The binder covers a largely helical surface of bacterial arsenate reductase, where a small nonpolar patch is bordered by charged side chains, loops and strands.

Target sequence: MKATIWHNPKCGTSRNTLAILEAREDIDLTVVEYLKTPPSRDKLAQLYRDAGMSPREGLRLRGTDAAERGLPDAGDDQVLDAMADDPRLIERPLVETEKGVRLCRPKEAVDEIL

Starting binder, 82 residues: GITDKDLVKIFGLMMARKAKRNPKKAERIAKNPDVILGLFDIMKDVRELIAKDPKKQAEFLKKAKSFRGLIDFFKKLQKESQ

Binder helix 3 lies along target R15, L18 and A19, and helix 5 spans target I20, A23, K107, E108 and D111. Helices 1 and 2 and the loop between them face target E22 and E25. All structures and effects on binding described here come from computation rather than experiment. Each mutant carries a mutation in the binder and is compared with the template, the best design up to that point.

The I42->V mutant is expected to bind more weakly than the template. In helix 3, I42 lightly brushes target N16, A19 and I20. The shorter valine may fill this space less well, but the mutant cannot be placed reliably on the target, so its contacts are unknown.

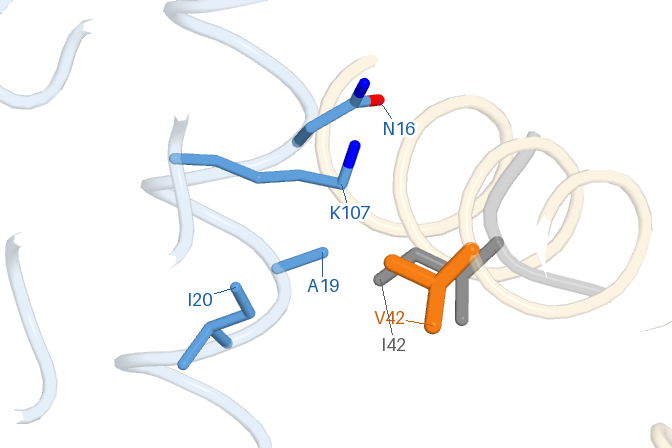
I42->V, with the old side chain in gray, the new one in orange and target N16, A19, I20 and K107 in blue. Dashes in these pictures mark polar contacts in a single prediction; a bond that most other predictions lack is treated as absent in the text.

The G38->Q mutant is predicted to bind far worse. G38, also in helix 3, just grazes target R15, N16 and A19. No dependable model of the complex emerges with glutamine, possibly because the helices approach too closely to admit its side chain.

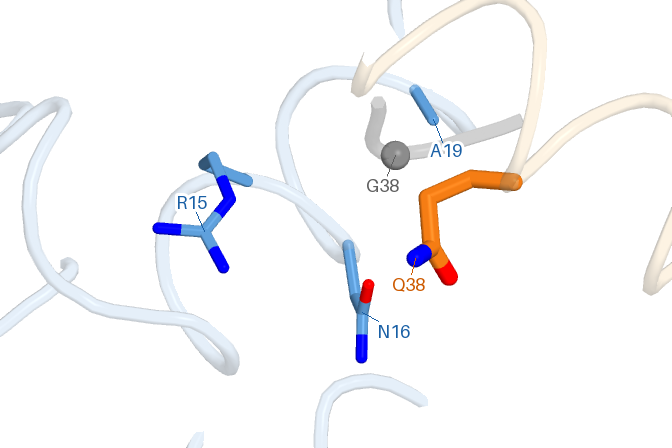
G38->Q beside target R15, N16 and A19.

In a word, the prediction for D45->E is better. The helix 3 aspartate scarcely reaches target K107, whereas glutamate, a methylene longer, forms a salt bridge with it. This apparently outweighs a new proximity to the negative charge of target E108. The mutant becomes the template.

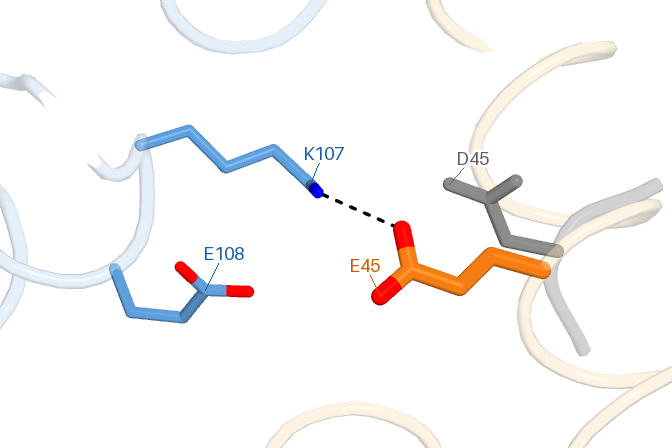
D45->E with target K107 and E108.

The K75->L mutant is expected to bind far more strongly than the template. In helix 5, lysine pairs with target D111 but sits near the positive target R24. Leucine rests against target E108 and D111, while binder K79 takes over the salt bridge. Binder R68 also settles against target R24 and binder E45 is no longer close to target E108, although binder Q78 loses its hydrogen bond to that residue. Better packing with less repulsion plausibly explains the gain, and L75 is carried forward.

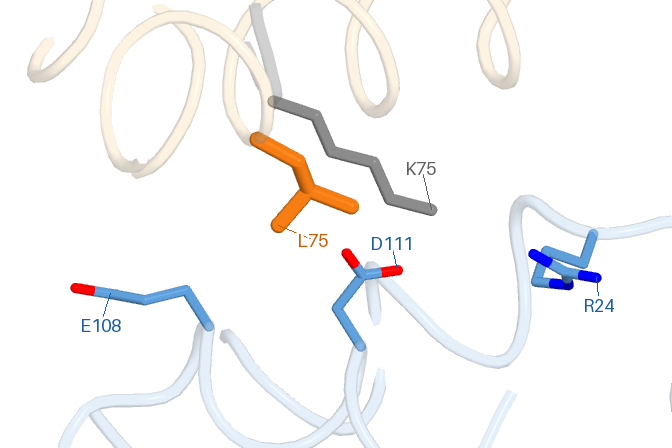
K75->L with target R24, E108 and D111.

The D34->E mutant is modelled as binding far worse. In helix 3, D34 hydrogen-bonds to target H7 and nestles against H7, P9 and R15. Glutamate keeps the hydrogen bond but packs only against P9. Binder R28, L37 and R68 also lose contacts with target L29, R15 and R24, respectively, suggesting that the extra length unseats the binder.

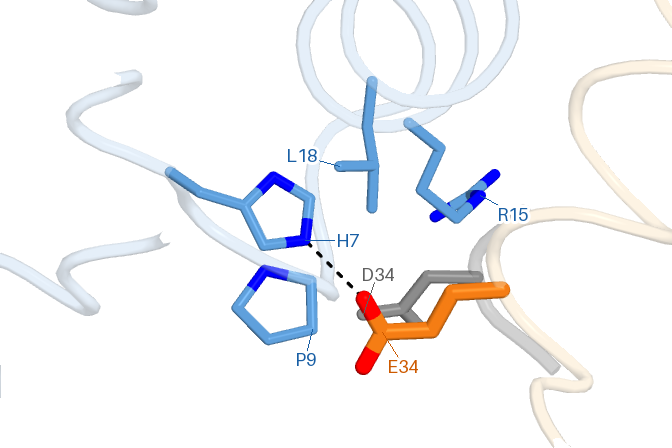
D34->E among target H7, P9, R15 and L18.

The computed effect of F74->Y is best summed up as neutral. F74 of helix 5 leans on target K107, and tyrosine both packs against and hydrogen-bonds to K107 and E108. Any benefit may be offset by binder E45 again approaching target E108. The template keeps F74.

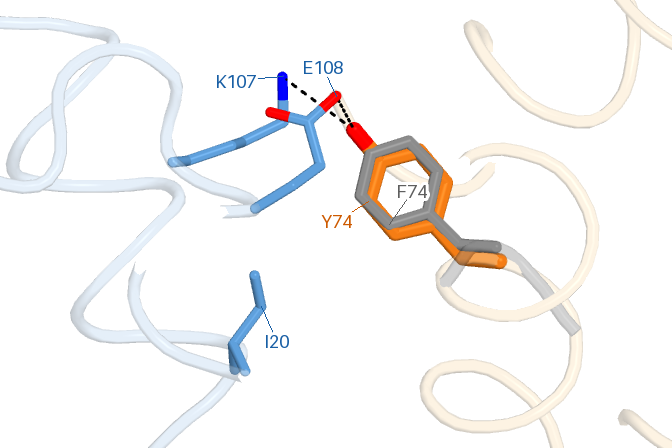
F74->Y with target I20, K107 and E108.

The F74->H mutant is predicted to show weaker binding than the template. Histidine lies against target E108 instead of K107, and binder E45 again nears E108. Since tyrosine tolerates the same charge proximity, the lost K107 contact is the likelier cause.

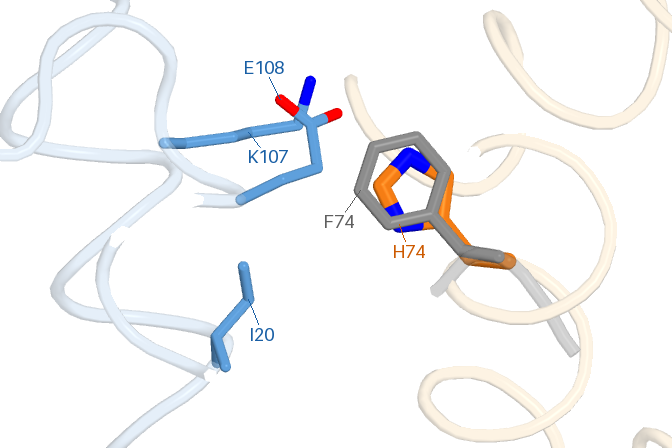
F74->H with target I20, K107 and E108.

The N22->E mutant is predicted to bind worse. The loop asparagine hydrogen-bonds to target E25, whereas glutamate sets a negative charge against it, which is probably repulsive. Binder K18 also loses its salt bridge to E25, and binder R68 its packing against target R24.

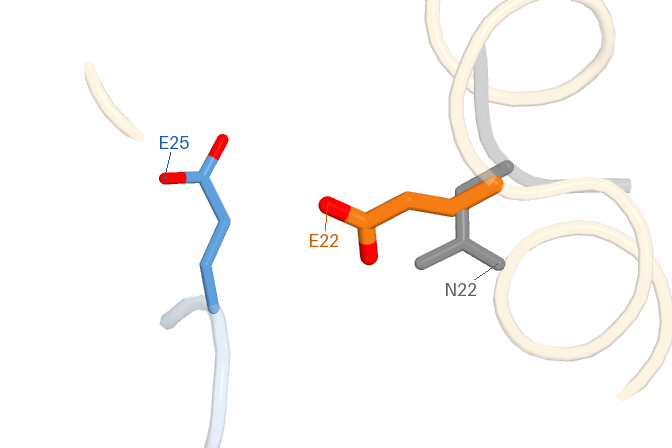
N22->E beside target E25.

For F74->D, the prediction is, in a word, neutral. Aspartate trades packing against target K107 for a salt bridge, though near the like-charged target E108. Binder I42 shifts from target I20 to N16 and K107, and binder F67 leaves target A23. Charge pairing apparently can stand in for the ring, but the template is unchanged.

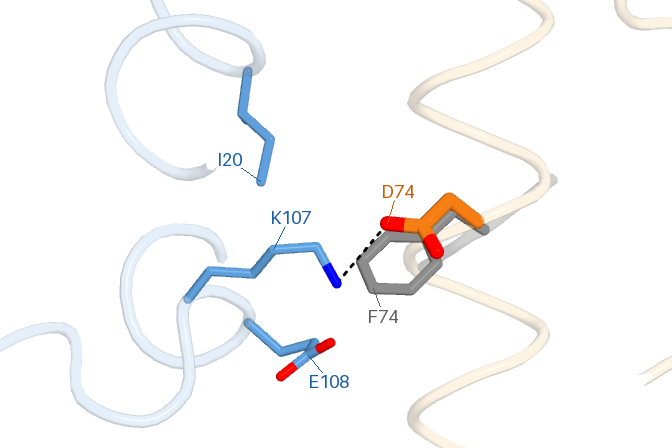
F74->D with target I20, K107 and E108.

The F74->W mutant is expected to bind far more weakly than the template. Tryptophan retains the contact with target K107 and extends to I20 and E108, while binder I42 loses its hold on I20. That loss also occurs with aspartate, so it is not a sufficient explanation. The bulky indole may crowd the site.

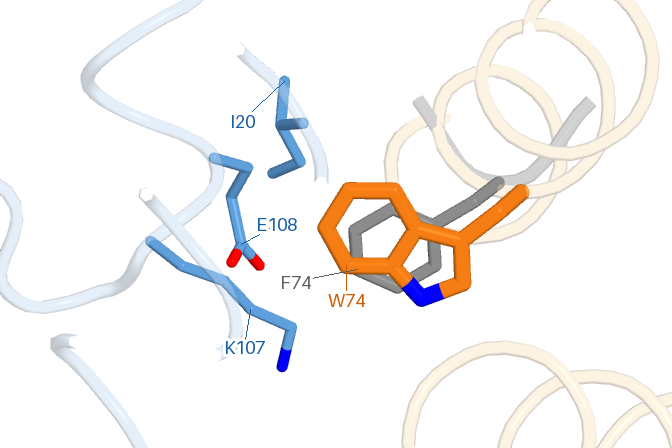
F74->W with target I20, K107 and E108.

The K18->L mutant is modelled as binding better. The helix 1 lysine forms a salt bridge with target E25, which leucine only skims. Binder R21 now supplies that bridge, and binder K25 gains a hydrogen bond to the backbone of target R24, so the benefit seems indirect. This mutant becomes the template.

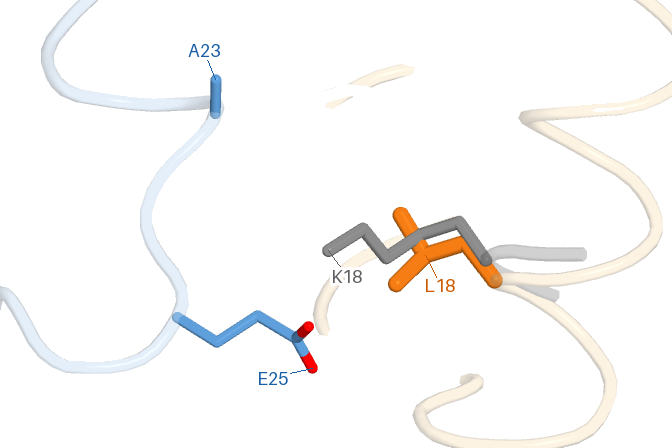
K18->L near target A23 and E25.

Put briefly, the prediction for D34->Y is far worse. Tyrosine still meets target P9 and R15 but gives up the hydrogen bond to H7. Despite some new packing elsewhere, binder L37 leaves target R15, and binder N22 and K25 lose hydrogen bonds to target E25 and R24. Together with the glutamate result, this suggests a site suited to a short hydrogen-bonding side chain.

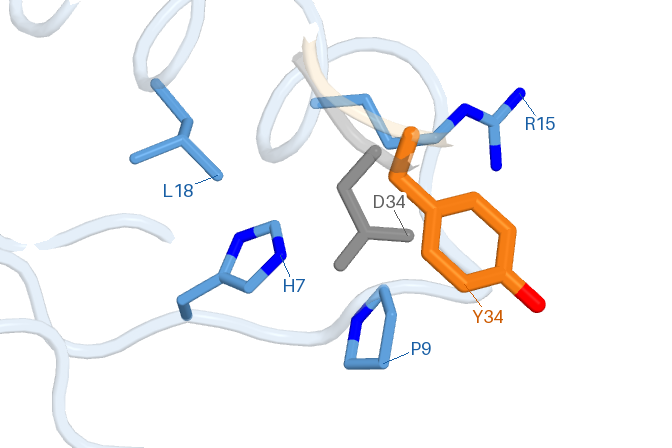
D34->Y among target H7, P9, R15 and L18.

The R68->S mutant is expected to bind on par with the template. In helix 5, arginine lies against target R24 despite their shared charge, while serine makes only glancing contact with target A23. Lost packing and relieved repulsion may cancel. R68 is retained.

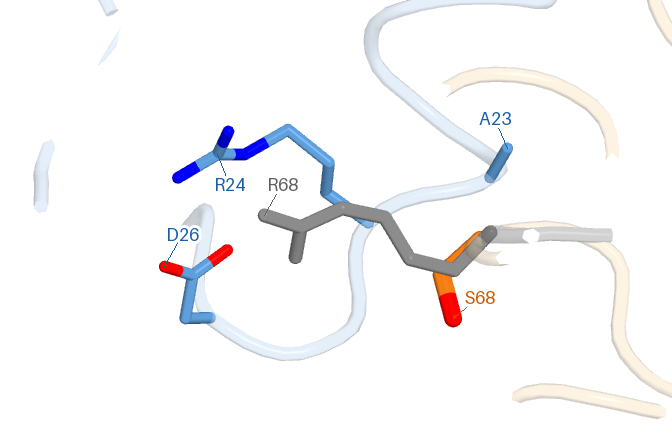
R68->S near target A23, R24 and D26.

The D41->I mutant is predicted to bind far worse. D41 of helix 3, paired with target R15 in the starting design, only brushes R15 and N16 in this template. Isoleucine packs against N16, and contacts shift elsewhere: binder D34 loses packing against target H7, binder K25 moves from target E22 and R24 toward E25, and binder R68 pairs with target D26. A branched, nonpolar residue may be a poor fit for this polar spot.

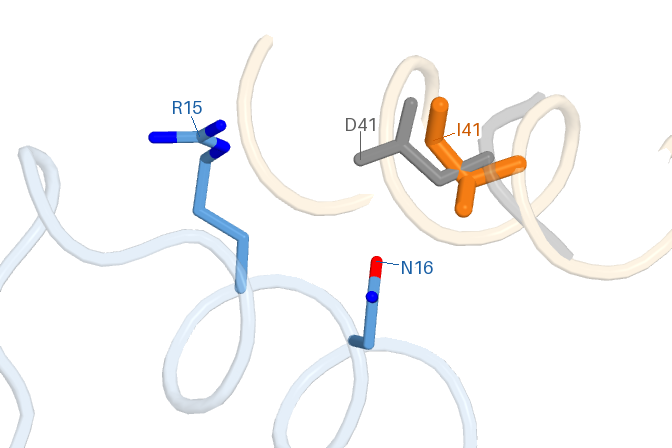
D41->I beside target R15 and N16.

The computed verdict on G38->A is far worse. Alanine touches target R15, N16 and A19 as lightly as glycine does, so local contacts do not explain the result. Farther away, binder N22 and K25 switch hydrogen-bond partners and binder R28 loses packing against target E22. Even a methyl group may disturb the approach of helix 3, consistent with the glutamine result.

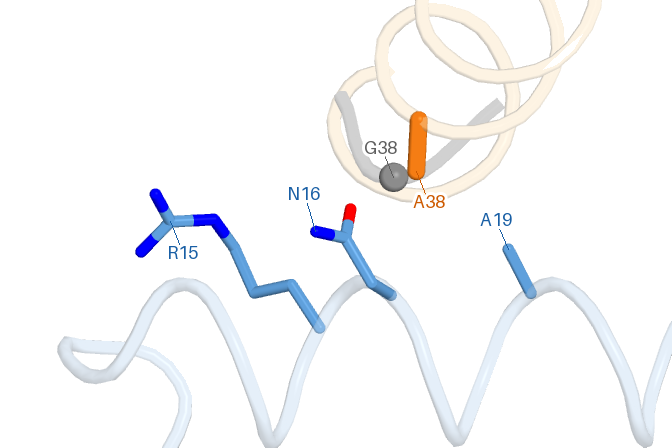
G38->A beside target R15, N16 and A19.

The R28->I mutant is predicted to show weaker binding than the template. From helix 2, arginine lies along target E22, forms a salt bridge with it and hydrogen-bonds to the backbone of target L29. Isoleucine can make neither polar interaction and hardly reaches E22, which probably accounts for the decline.

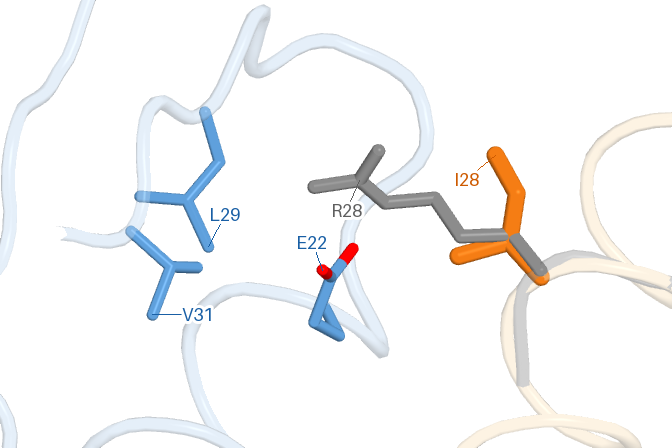
R28->I with target E22, L29 and V31.

The L39->F mutant is modelled as binding about as well. Leucine in helix 3 covers target A19, and phenylalanine extends to A23. Binder D41 also regains its salt bridge with target R15, and binder I42 meets target N16. Why these additions bring no advantage is unclear, and the template keeps L39.

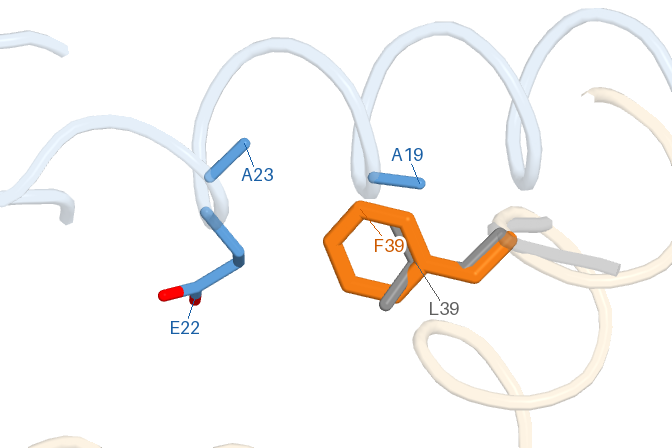
L39->F with target A19, E22 and A23.

In short, the prediction for E45->G is far worse. Glycine forfeits the salt bridge to target K107 and makes no lasting contact, while binder K25 loses packing against target E22 and its hydrogen bond to the R24 backbone. As the aspartate comparison also suggests, reaching K107 seems to matter, and glycine may additionally destabilize helix 3.

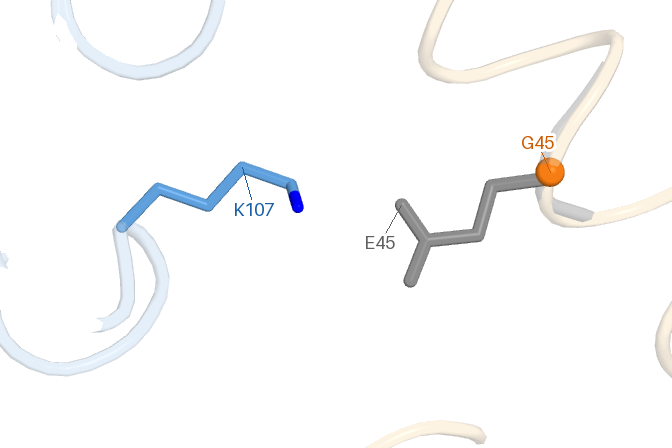
E45->G beside target K107.

The best design of the series is K18->L + D45->E + K75->L. It is predicted to bind far better than the starting design, and its interface is modelled with confidence.

Final sequence: GITDKDLVKIFGLMMARLAKRNPKKAERIAKNPDVILGLFDIMKEVRELIAKDPKKQAEFLKKAKSFRGLIDFFLKLQKESQ

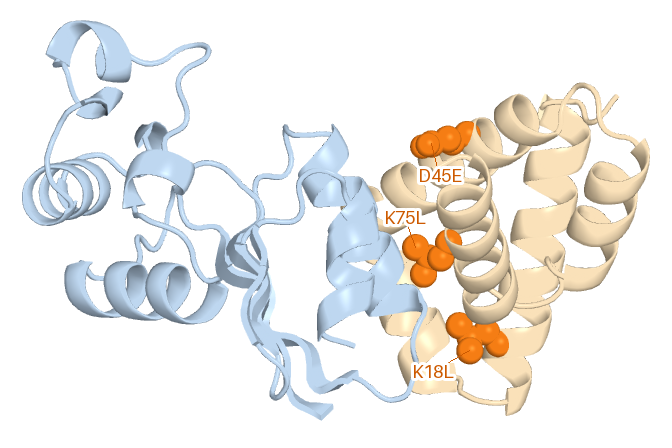
The final complex, with the target in pale blue, the binder in pale orange and side chains that differ from the start as orange spheres.

Against this target, the predictions favor a closely seated helix 3, with glycine at 38, a short aspartate at 34 beside target H7, aspartate at 41 near target R15, isoleucine at 42 over target I20, and a glutamate at 45 long enough to reach target K107. Binder V35, L39, F67 and I71 cover the nonpolar patch, although of these only position 39 is varied, accepting leucine or phenylalanine. In helix 5, leucine is favored at 75, with binder K79 pairing with target D111. Position 74 accepts phenylalanine, tyrosine or aspartate, each engaging target K107, and 68 tolerates serine. The acidic edge formed by target E22 and E25 is best met by binder R21, N22, K25 and R28, with leucine at binder position 18.

The predictions disfavor added bulk at 34 or 38, a negative charge at 22, isoleucine at 28 or 41, shorter side chains at 42 or 45, and histidine or tryptophan at 74. Extra contacts alone do not ensure better predicted binding, so each side chain is best judged together with its effect on the rest of the interface.